The starting design is a 63-residue minibinder that lays its first strand alongside a strand of the target, extending the target's sheet, and rests a helix on the neighbouring surface. The target is a pyrrolo-quinoline quinone repeat domain-containing protein from a Bacteroidota bacterium.

Target sequence: MNGACAIYKGRAVFGGCDGYLHMVNAADGAPVASLEISTYVASSACVDANFAYVGDYDGRFSAVDLEAKRVGWTFVNQEAGLPFIGSPAVAGDHVYIGNRDKFVYCLNKKDGKQVWRYNTGSRVDASPVVIGSRLLVANMRGDVILLDRDSGEPLWTYELGTPIHTNPAVVDGRIYVAGEDGRVYCFGQKSGL

Starting binder: MDFFYIYVIDLLYPKNPDSDDKSLDELYLILSKLVKLLLKSGKDSAWFWVGDYVFKVRAIYIN

Computed backbone of the complex, before any changes:
Amino acid sequence: MNGACAIYKGRAVFGGCDGYLHMVNAADGAPVASLEISTYVASSACVDANFAYVGDYDGRFSAVDLEAKRVGWTFVNQEAGLPFIGSPAVAGDHVYIGNRDKFVYCLNKKDGKQVWRYNTGSRVDASPVVIGSRLLVANMRGDVILLDRDSGEPLWTYELGTPIHTNPAVVDGRIYVAGEDGRVYCFGQKSGL
Amino acid sequence: MDFFYIYVIDLLYPKNPDSDDKSLDELYLILSKLVKLLLKSGKDSAWFWVGDYVFKVRAIYIN
């Protein structure tokens, strides 16, 4: 089982290599529900309100109604079959997720319709990070990219030269990414650090 | 929005630590403190000892 579990009303919500989204009692692990999503769920689920958002290896990205215990909608990109690996991020009316087709997608969280997509130029395995009005994306080429969260327009890009597949973080107004070269890179303004 | 500095952080000792029980979140909190200390010092690089670990933090102009 890769990725962290999400929590919903005292229940752990997670996907796995069996292709199911599982919900268990967080205190004792007792099964609450299991719902078949695909053949293999690779990403961590993200829970917002009554929905879990999860990508899979078959190239589907699904919103699952945790109360009704059914899939609410499914998004499939035009290059179906390329996996969604990272965890999604949710903010406002949108959900954001990267794909191995090199795009990061912004979808309407209620109906799964694409709001925008941005071609990062390389596979996106790392989870995107919402930073106020911006979205931080890192890809397997080692690009660190800030996008306008509403439009998908690039605001800033830097190439580290090492793949990034771990989740970036923001601490005290600075961005931290761990490269596959074993280093940590922190981005900040000189005076605003 | 322009970033003017990148801070490159290396773990110098131990090179292959047996104690890898720190989460990535805990690591980033420690490293944030080291970046602040480097900035306060006015230096472009410094070595920091945190417990049994040695880090090198380097500031590099990127824009």
């Amino acid at each position: 089982m890769n990725g962290a579990c999400a929590i919903y009303k005292g229940r752990a919500v997670f996907g796995g290599c069996d292709g199911y989204l599982h919900m268990v009692n967080a205190a004792d692990g007792a099964p609450v529900a299991s719902l078949e999503i695909s053949t293999y769920v690779a990403s961590s689920a993200c829970v917002d309100a009554n929905f879990a958002y999860v990508g899979d290896y078959d190239g589907r990205f699904s919103a699952v109604d945790l109360e009704a215990k059914r899939v609410g909608w499914t998004f499939v990109n035009q290059e179906a079959g390329l996996p969604f690996i990272g965890s999604p991020a949710v903010a406002g009316d949108h959900v954001y997720i990267g794909n191995r087709d090199k795009f990061v997608y912004c979808l309407n969280k209620k109906d799964g319709k694409q709001v925008w997509r941005y071609n990062t130029g390389s596979r996106v395995d790392a989870s995107p990070v919402v930073i106020g009005s911006r979205l931080l994306v890192a890809n397997m080429r080692g690009d660190v990219i800030l996008l306008d969260r509403d439009s998908g327009e690039p605001l800033w890009t830097y190439e580290l030269g090492t793949p990034i597949h771990t989740n970036p973080a923001v601490v005290d107004g600075r961005i931290y990414v761990a490269g596959e070269d074993g280093r940590v890179y922190c981005f900040g303004q000189k005076s605003g650090l | 929005m322009d970033f003017f500095y990148i801070y490159v952080i290396d773990l110098l000792y131990p090179k292959n630590p047996d104690s890898d029980d720190k989460s990535l979140d805990e690591l980033y909190l420690i490293l944030s403190k080291l970046v602040k200390l480097l900035l306060k010092s006015g230096k472009d690089s410094a070595w920091f000892w945190v417990g049994d670990y040695v880090f090198k933090v380097r500031a590099i102009y990127i824009n």

All structures here are computed, so every effect on binding is a prediction rather than a measurement. Residues numbered above 100 belong to the target, and the others to the binder.

Binder residues Tyr5, Tyr7 and Ile9 form backbone hydrogen bonds with target residues Gly188, Cys186 and Val184. Phe3 and Ile6 touch a hydrophobic patch around Phe187, while Tyr28, Leu31 and Val35 anchor the helix. Salt bridges join Asp10 to Arg183 and Lys36 to Asp172. This design is the current lead as we begin.

The first step, Met1Trp + Asp10Glu, is predicted to be harmless but brings no real gain, so the lead stays. Tryptophan settles against Arg134, Leu146, Leu155 and Trp156, which methionine only grazed. Glutamate keeps the negative charge and the salt bridge to Arg183.

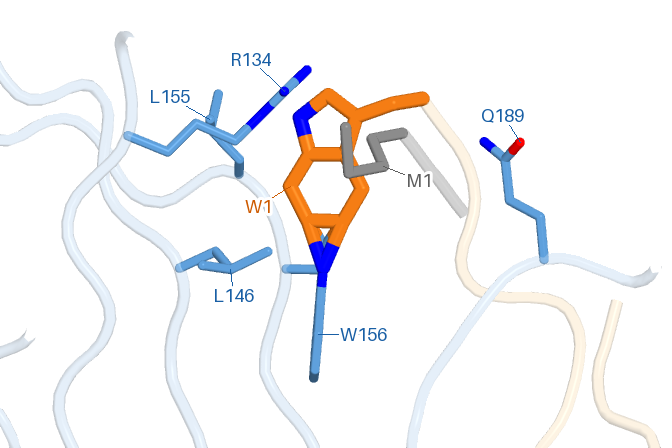
Met1Trp near Arg134, Leu146, Leu155 and Trp156, with the old side chain gray, the new one orange and target residues blue. Only one of the repeated predictions is pictured each time, with dashes for its possible hydrogen bonds; the text goes by what most predictions agree on, which may be fewer bonds.

With Leu27Asp + Lys36Ile, the modelled interaction gets weaker. Isoleucine cannot replace the lysine's salt bridge to Asp172, and the hydrogen bonds from Tyr28 and Ser32 also disappear. Asp27 gives up a faint contact with Val184. The lost charge pair is a plausible cause, though neither substitution is tested alone.

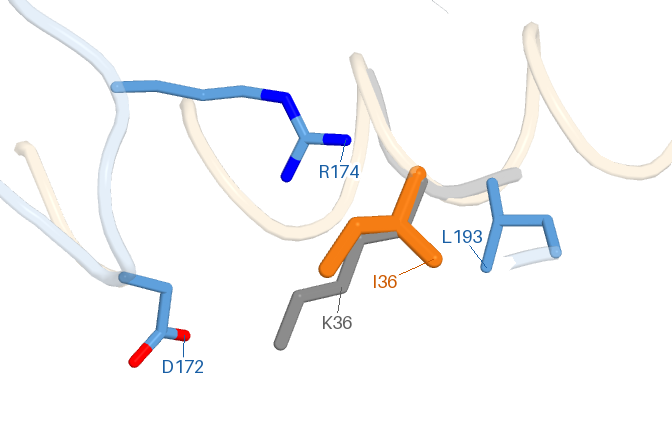
Lys36Ile beside target Asp172 and Arg174.

Asp2Asn + Ile6Trp + Ile9Leu is expected to give a weaker binder. Ile6 touched Tyr158, Tyr185 and Phe187, whereas the bulkier tryptophan keeps only Phe187. Leu9 loses the backbone bond to Val184, and Asn2 the one to Gln189, suggesting a strand that lies less snugly.

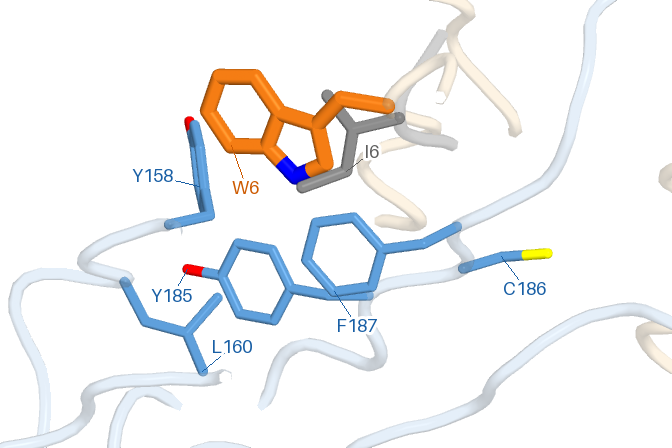
Ile6Trp with target Tyr158, Tyr185 and Phe187.

Ile9Lys + Leu31Gln makes the design far less likely to bind, by the model. Both original side chains lay against Val184, and the variant has no reliable placement. Surrounding a valine with charged and polar groups probably costs hydrophobic burial.

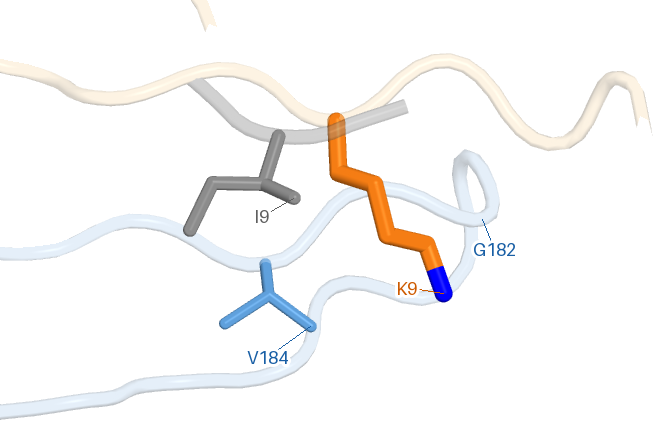
Ile9Lys near target Gly182 and Val184.

Next, Asp2Arg + Tyr7Phe is predicted to be helpful and becomes the current lead. Arg2 rests against Gln189, where aspartate made a backbone hydrogen bond. Phe7 drops a hydroxyl but keeps both the packing and the backbone bond with Cys186. These small differences do not readily explain the gain.

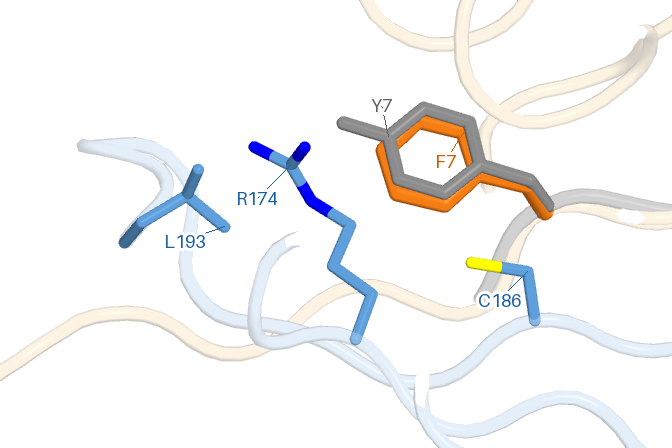
Tyr7Phe beside target Arg174 and Cys186.

The modelled interaction gets much weaker with Arg2His + Val35Asp. Histidine hardly reaches Gln189. Asp35 trades valine's packing on Arg174 for a hydrogen bond to Tyr176, and Lys36 now sits near the like charge of Arg174. New hydrogen bonds may not repay the cost of stripping water from a carboxylate.

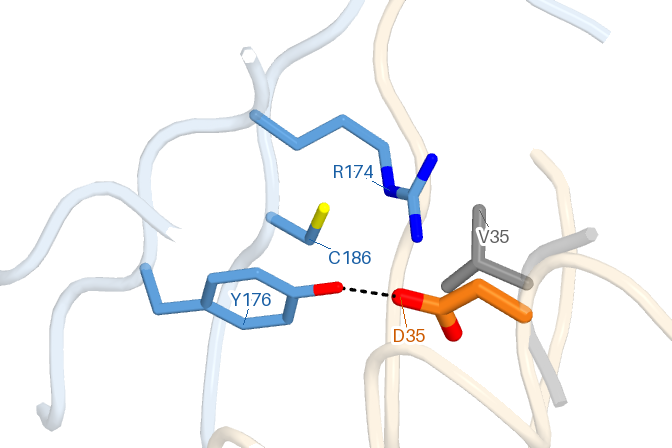
Val35Asp among target Arg174, Tyr176 and Cys186.

Phe7Met + Val8Tyr + Ile9Trp is predicted to be very harmful. Tyr8 shifts from Tyr185 to Arg183, and positions 7 and 9 lose their backbone bonds to Cys186 and Val184. Trp9 still touches Val184, but side-chain contact seems a poor replacement for strand pairing.

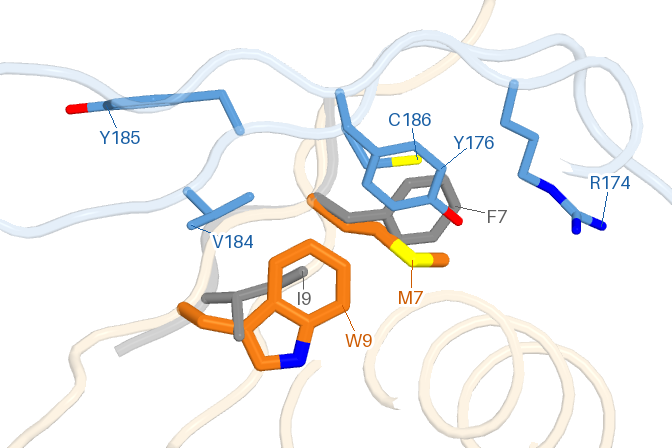
Phe7Met and Ile9Trp alongside target Val184, Tyr185 and Cys186.

A much weaker binder is expected from Ile9Lys + Leu31Phe + Leu39Met. Phe31 adds contact with Tyr176 and Met39 reaches Ser191, but Lys9 leaves Val184 and Tyr5 loses its backbone bond to Gly188. The strand loosens at both ends, possibly because lysine suits the nonpolar site poorly.

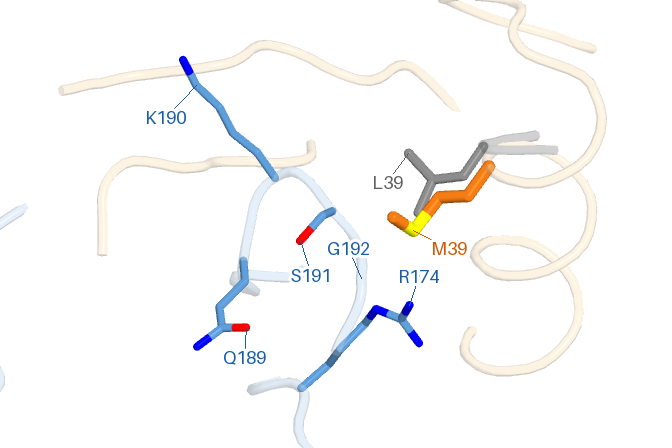
Leu39Met near target Arg174, Lys190 and Ser191.

After Ile6Val + Tyr28Asp + Leu31Tyr, the design is far less likely to bind, by the model, and no dependable arrangement emerges. Ile6 had touched Tyr158 and Phe187, Leu31 had touched Val184, and Tyr28 had covered Ala169, Tyr176 and Val184. Replacing that ring with a short acid is a reasonable suspect.

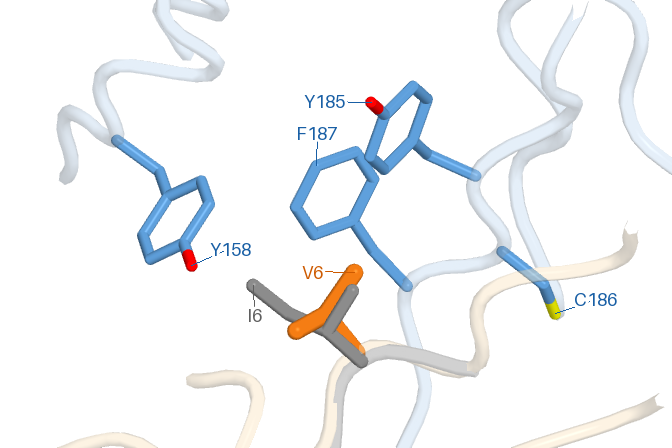
Ile6Val with target Tyr158, Tyr185 and Phe187.

Leu31Gln + Ile62Tyr leaves the modelled interaction much weaker. Gln31 still touches Val184, and Tyr62 keeps Tyr158 while adding Trp156, so the contacts alone do not explain the drop. One possibility is that the amide is poorly satisfied against a hydrocarbon surface.

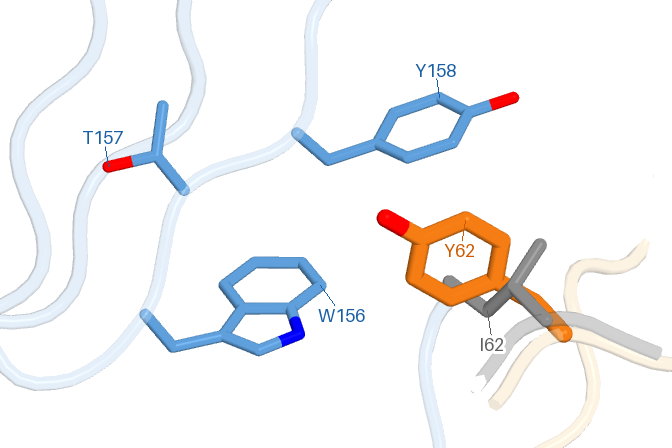
Ile62Tyr beside target Trp156 and Tyr158.

The step Phe3Tyr + Val35Thr + Lys36Trp is predicted to be strongly harmful. Tyr3 gains a backbone bond to Lys190, and Thr35 hydrogen bonds to Arg174 in place of valine's packing. Trp36 forfeits the Asp172 salt bridge, and Arg2 approaches the like charge of Arg134. The added polar contacts apparently cannot compensate.

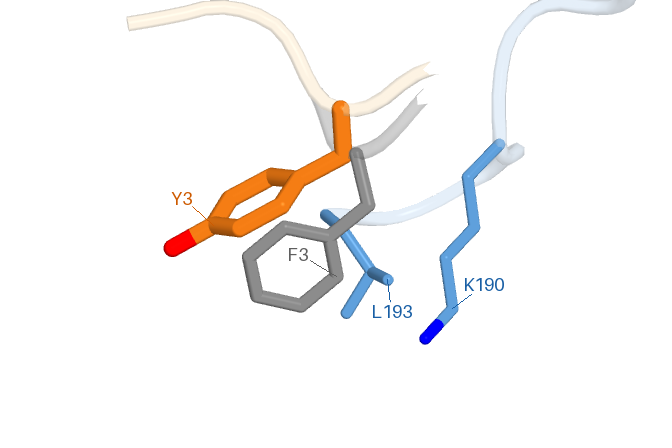
Phe3Tyr near target Lys190 and Leu193.

With Arg2Met + Leu31Ile + Lys36Arg, the modelled interaction is essentially unchanged, and the lead stays. Met2 reaches Trp156 and makes a backbone bond to Gln189. Ile31 keeps Val184 and adds Tyr176, while Arg36 preserves the salt bridge. Ser32 loses its hydrogen bond to Asp172 without evident cost.

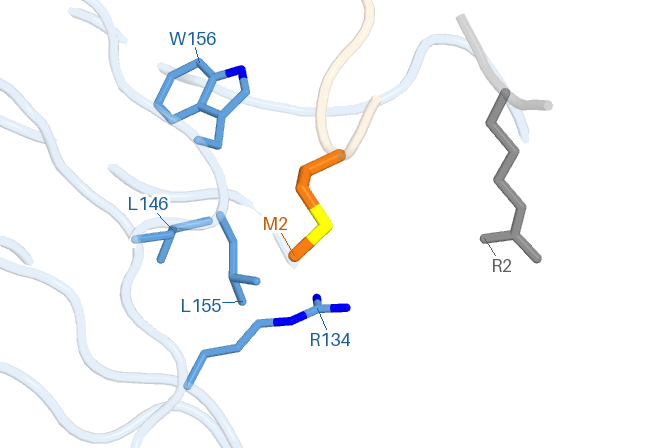
Arg2Met near target Leu146 and Trp156, with the old binder overlaid on the new pose.

Ile6Leu + Phe7Trp is expected to make a stronger binder, and both substitutions carry forward. Leu6 adds Tyr185 to its contacts with Tyr158 and Phe187. Trp7 keeps the Cys186 backbone bond while its larger ring spreads onto Arg174 and Gly188. Phe3 also lies against Leu146, Trp156 and Ile175. Broader burial with the pairing intact probably accounts for the gain.

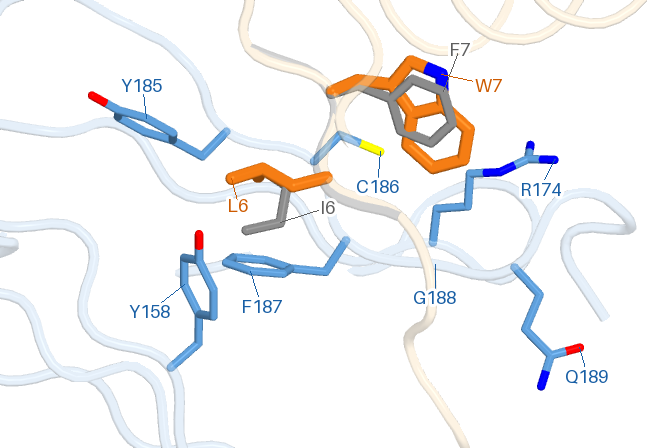
Ile6Leu and Phe7Trp with target Tyr158, Arg174, Tyr185, Cys186 and Phe187.

Tyr5Phe + Leu31Met + Lys36Arg is predicted to be harmless, no better than the current lead, and is set aside. Phe5 loses a hydrogen bond to Lys190 but keeps its packing there and the Gly188 backbone bond, suggesting the hydroxyl is dispensable. Met31 still meets Val184, and Arg36 still pairs with Asp172.

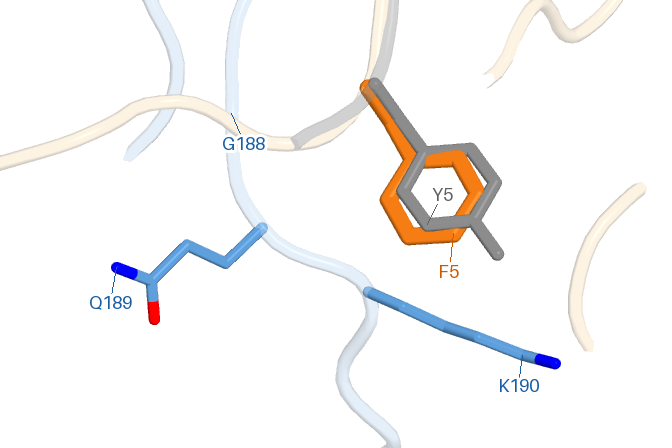
Tyr5Phe beside target Gly188, Gln189 and Lys190.

Leu27Thr + Leu31Asn + Val35Ala yields a design far less likely to bind, by the model. It cannot be placed with confidence. The leucines had lain near or against Val184, and the valine against Arg174, so the helix probably loses too much of its nonpolar face at once.

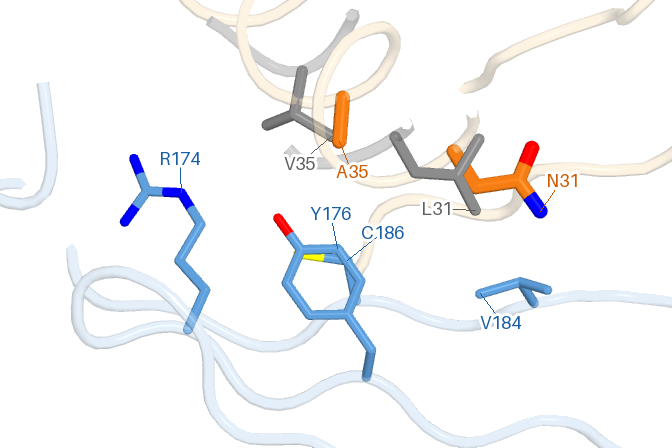
Leu31Asn and Val35Ala facing target Arg174, Tyr176 and Val184.

With Asn16Lys + Tyr28Phe + Leu31Ala, the modelled interaction gets stronger, giving a new lead. Position 16 stays clear of the target. Phe28 keeps the tyrosine's packing partners and adds Val177 and Ala178. Ala31 moves from Val184 to Tyr176, while Leu27 now packs against Val184 and Leu6 reaches Leu160. A smaller residue that remains nonpolar may let the helix settle closer, although the substitutions cannot be credited separately.

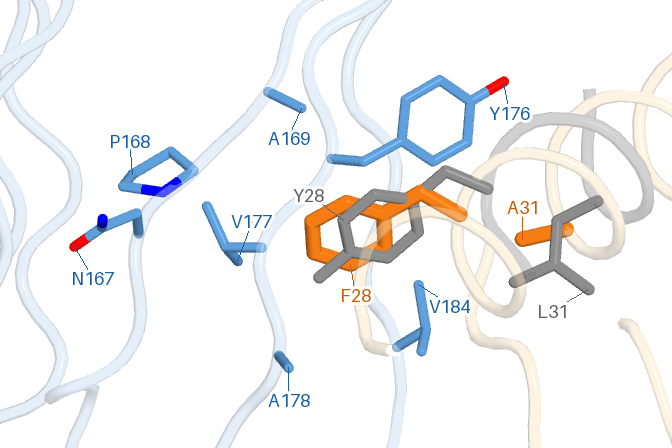
Tyr28Phe and Leu31Ala with target Ala169, Tyr176, Val177, Ala178 and Val184.

Phe3Leu + Phe4Asn + Leu39Ile is predicted to be helpful and is kept. Leu3 gives up Gly188 but holds Leu146, Trp156, Ile175 and Phe187. Asn4 retains the backbone bond to Gly188 and leaves Gln189, which Trp7 now touches, while Arg2 loses a backbone bond there. Ile39 meets Lys190 as leucine did. The contacts offer no clear reason for the improvement.

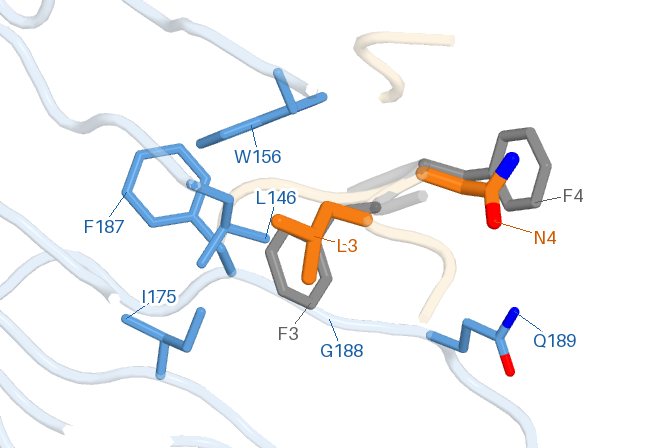
Phe3Leu and Phe4Asn with target Leu146, Trp156, Ile175, Phe187 and Gln189.

This lead is the best design overall, expected to be a much stronger binder than the start, with a confidently modelled interface. It carries Asp2Arg + Phe3Leu + Phe4Asn + Ile6Leu + Tyr7Trp + Asn16Lys + Tyr28Phe + Leu31Ala + Leu39Ile.

Final binder: MRLNYLWVIDLLYPKKPDSDDKSLDELFLIASKLVKLLIKSGKDSAWFWVGDYVFKVRAIYIN

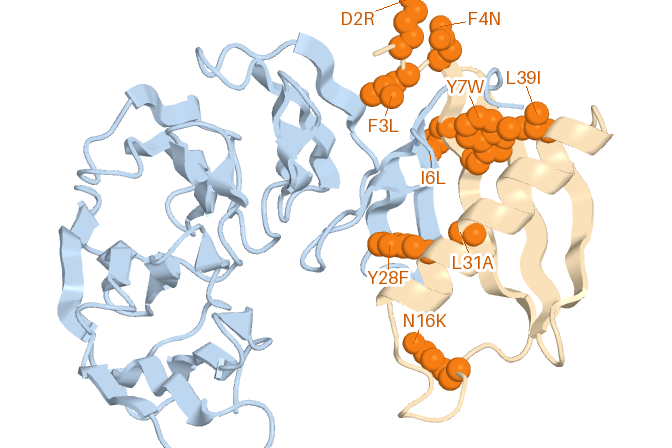
The final complex, with the target pale blue, the binder pale orange and side chains that differ from the start as orange spheres.

For this target, the predictions favor a binder strand with unbroken backbone pairing to Val184, Cys186 and Gly188. They favor leucines at positions 3 and 6 against the hydrophobic patch around Phe187, a broad aromatic at 7 over Cys186 and Arg174, and isoleucine at 9 against Val184. On the helix, they favor phenylalanine at 28 near Tyr176, a small or medium nonaromatic hydrophobe at 31, valine at 35, and a positive charge at 36 for Asp172. An acid at 10 maintains the pairing with Arg183.

Because the substitutions came in groups, the cautions are inferences. The predictions disfavor polar or charged side chains at 9, 28, 31 and 35, bulky rings at 6, 9 and 31, loss of the charge at 36, and any extra contact gained at the expense of strand pairing.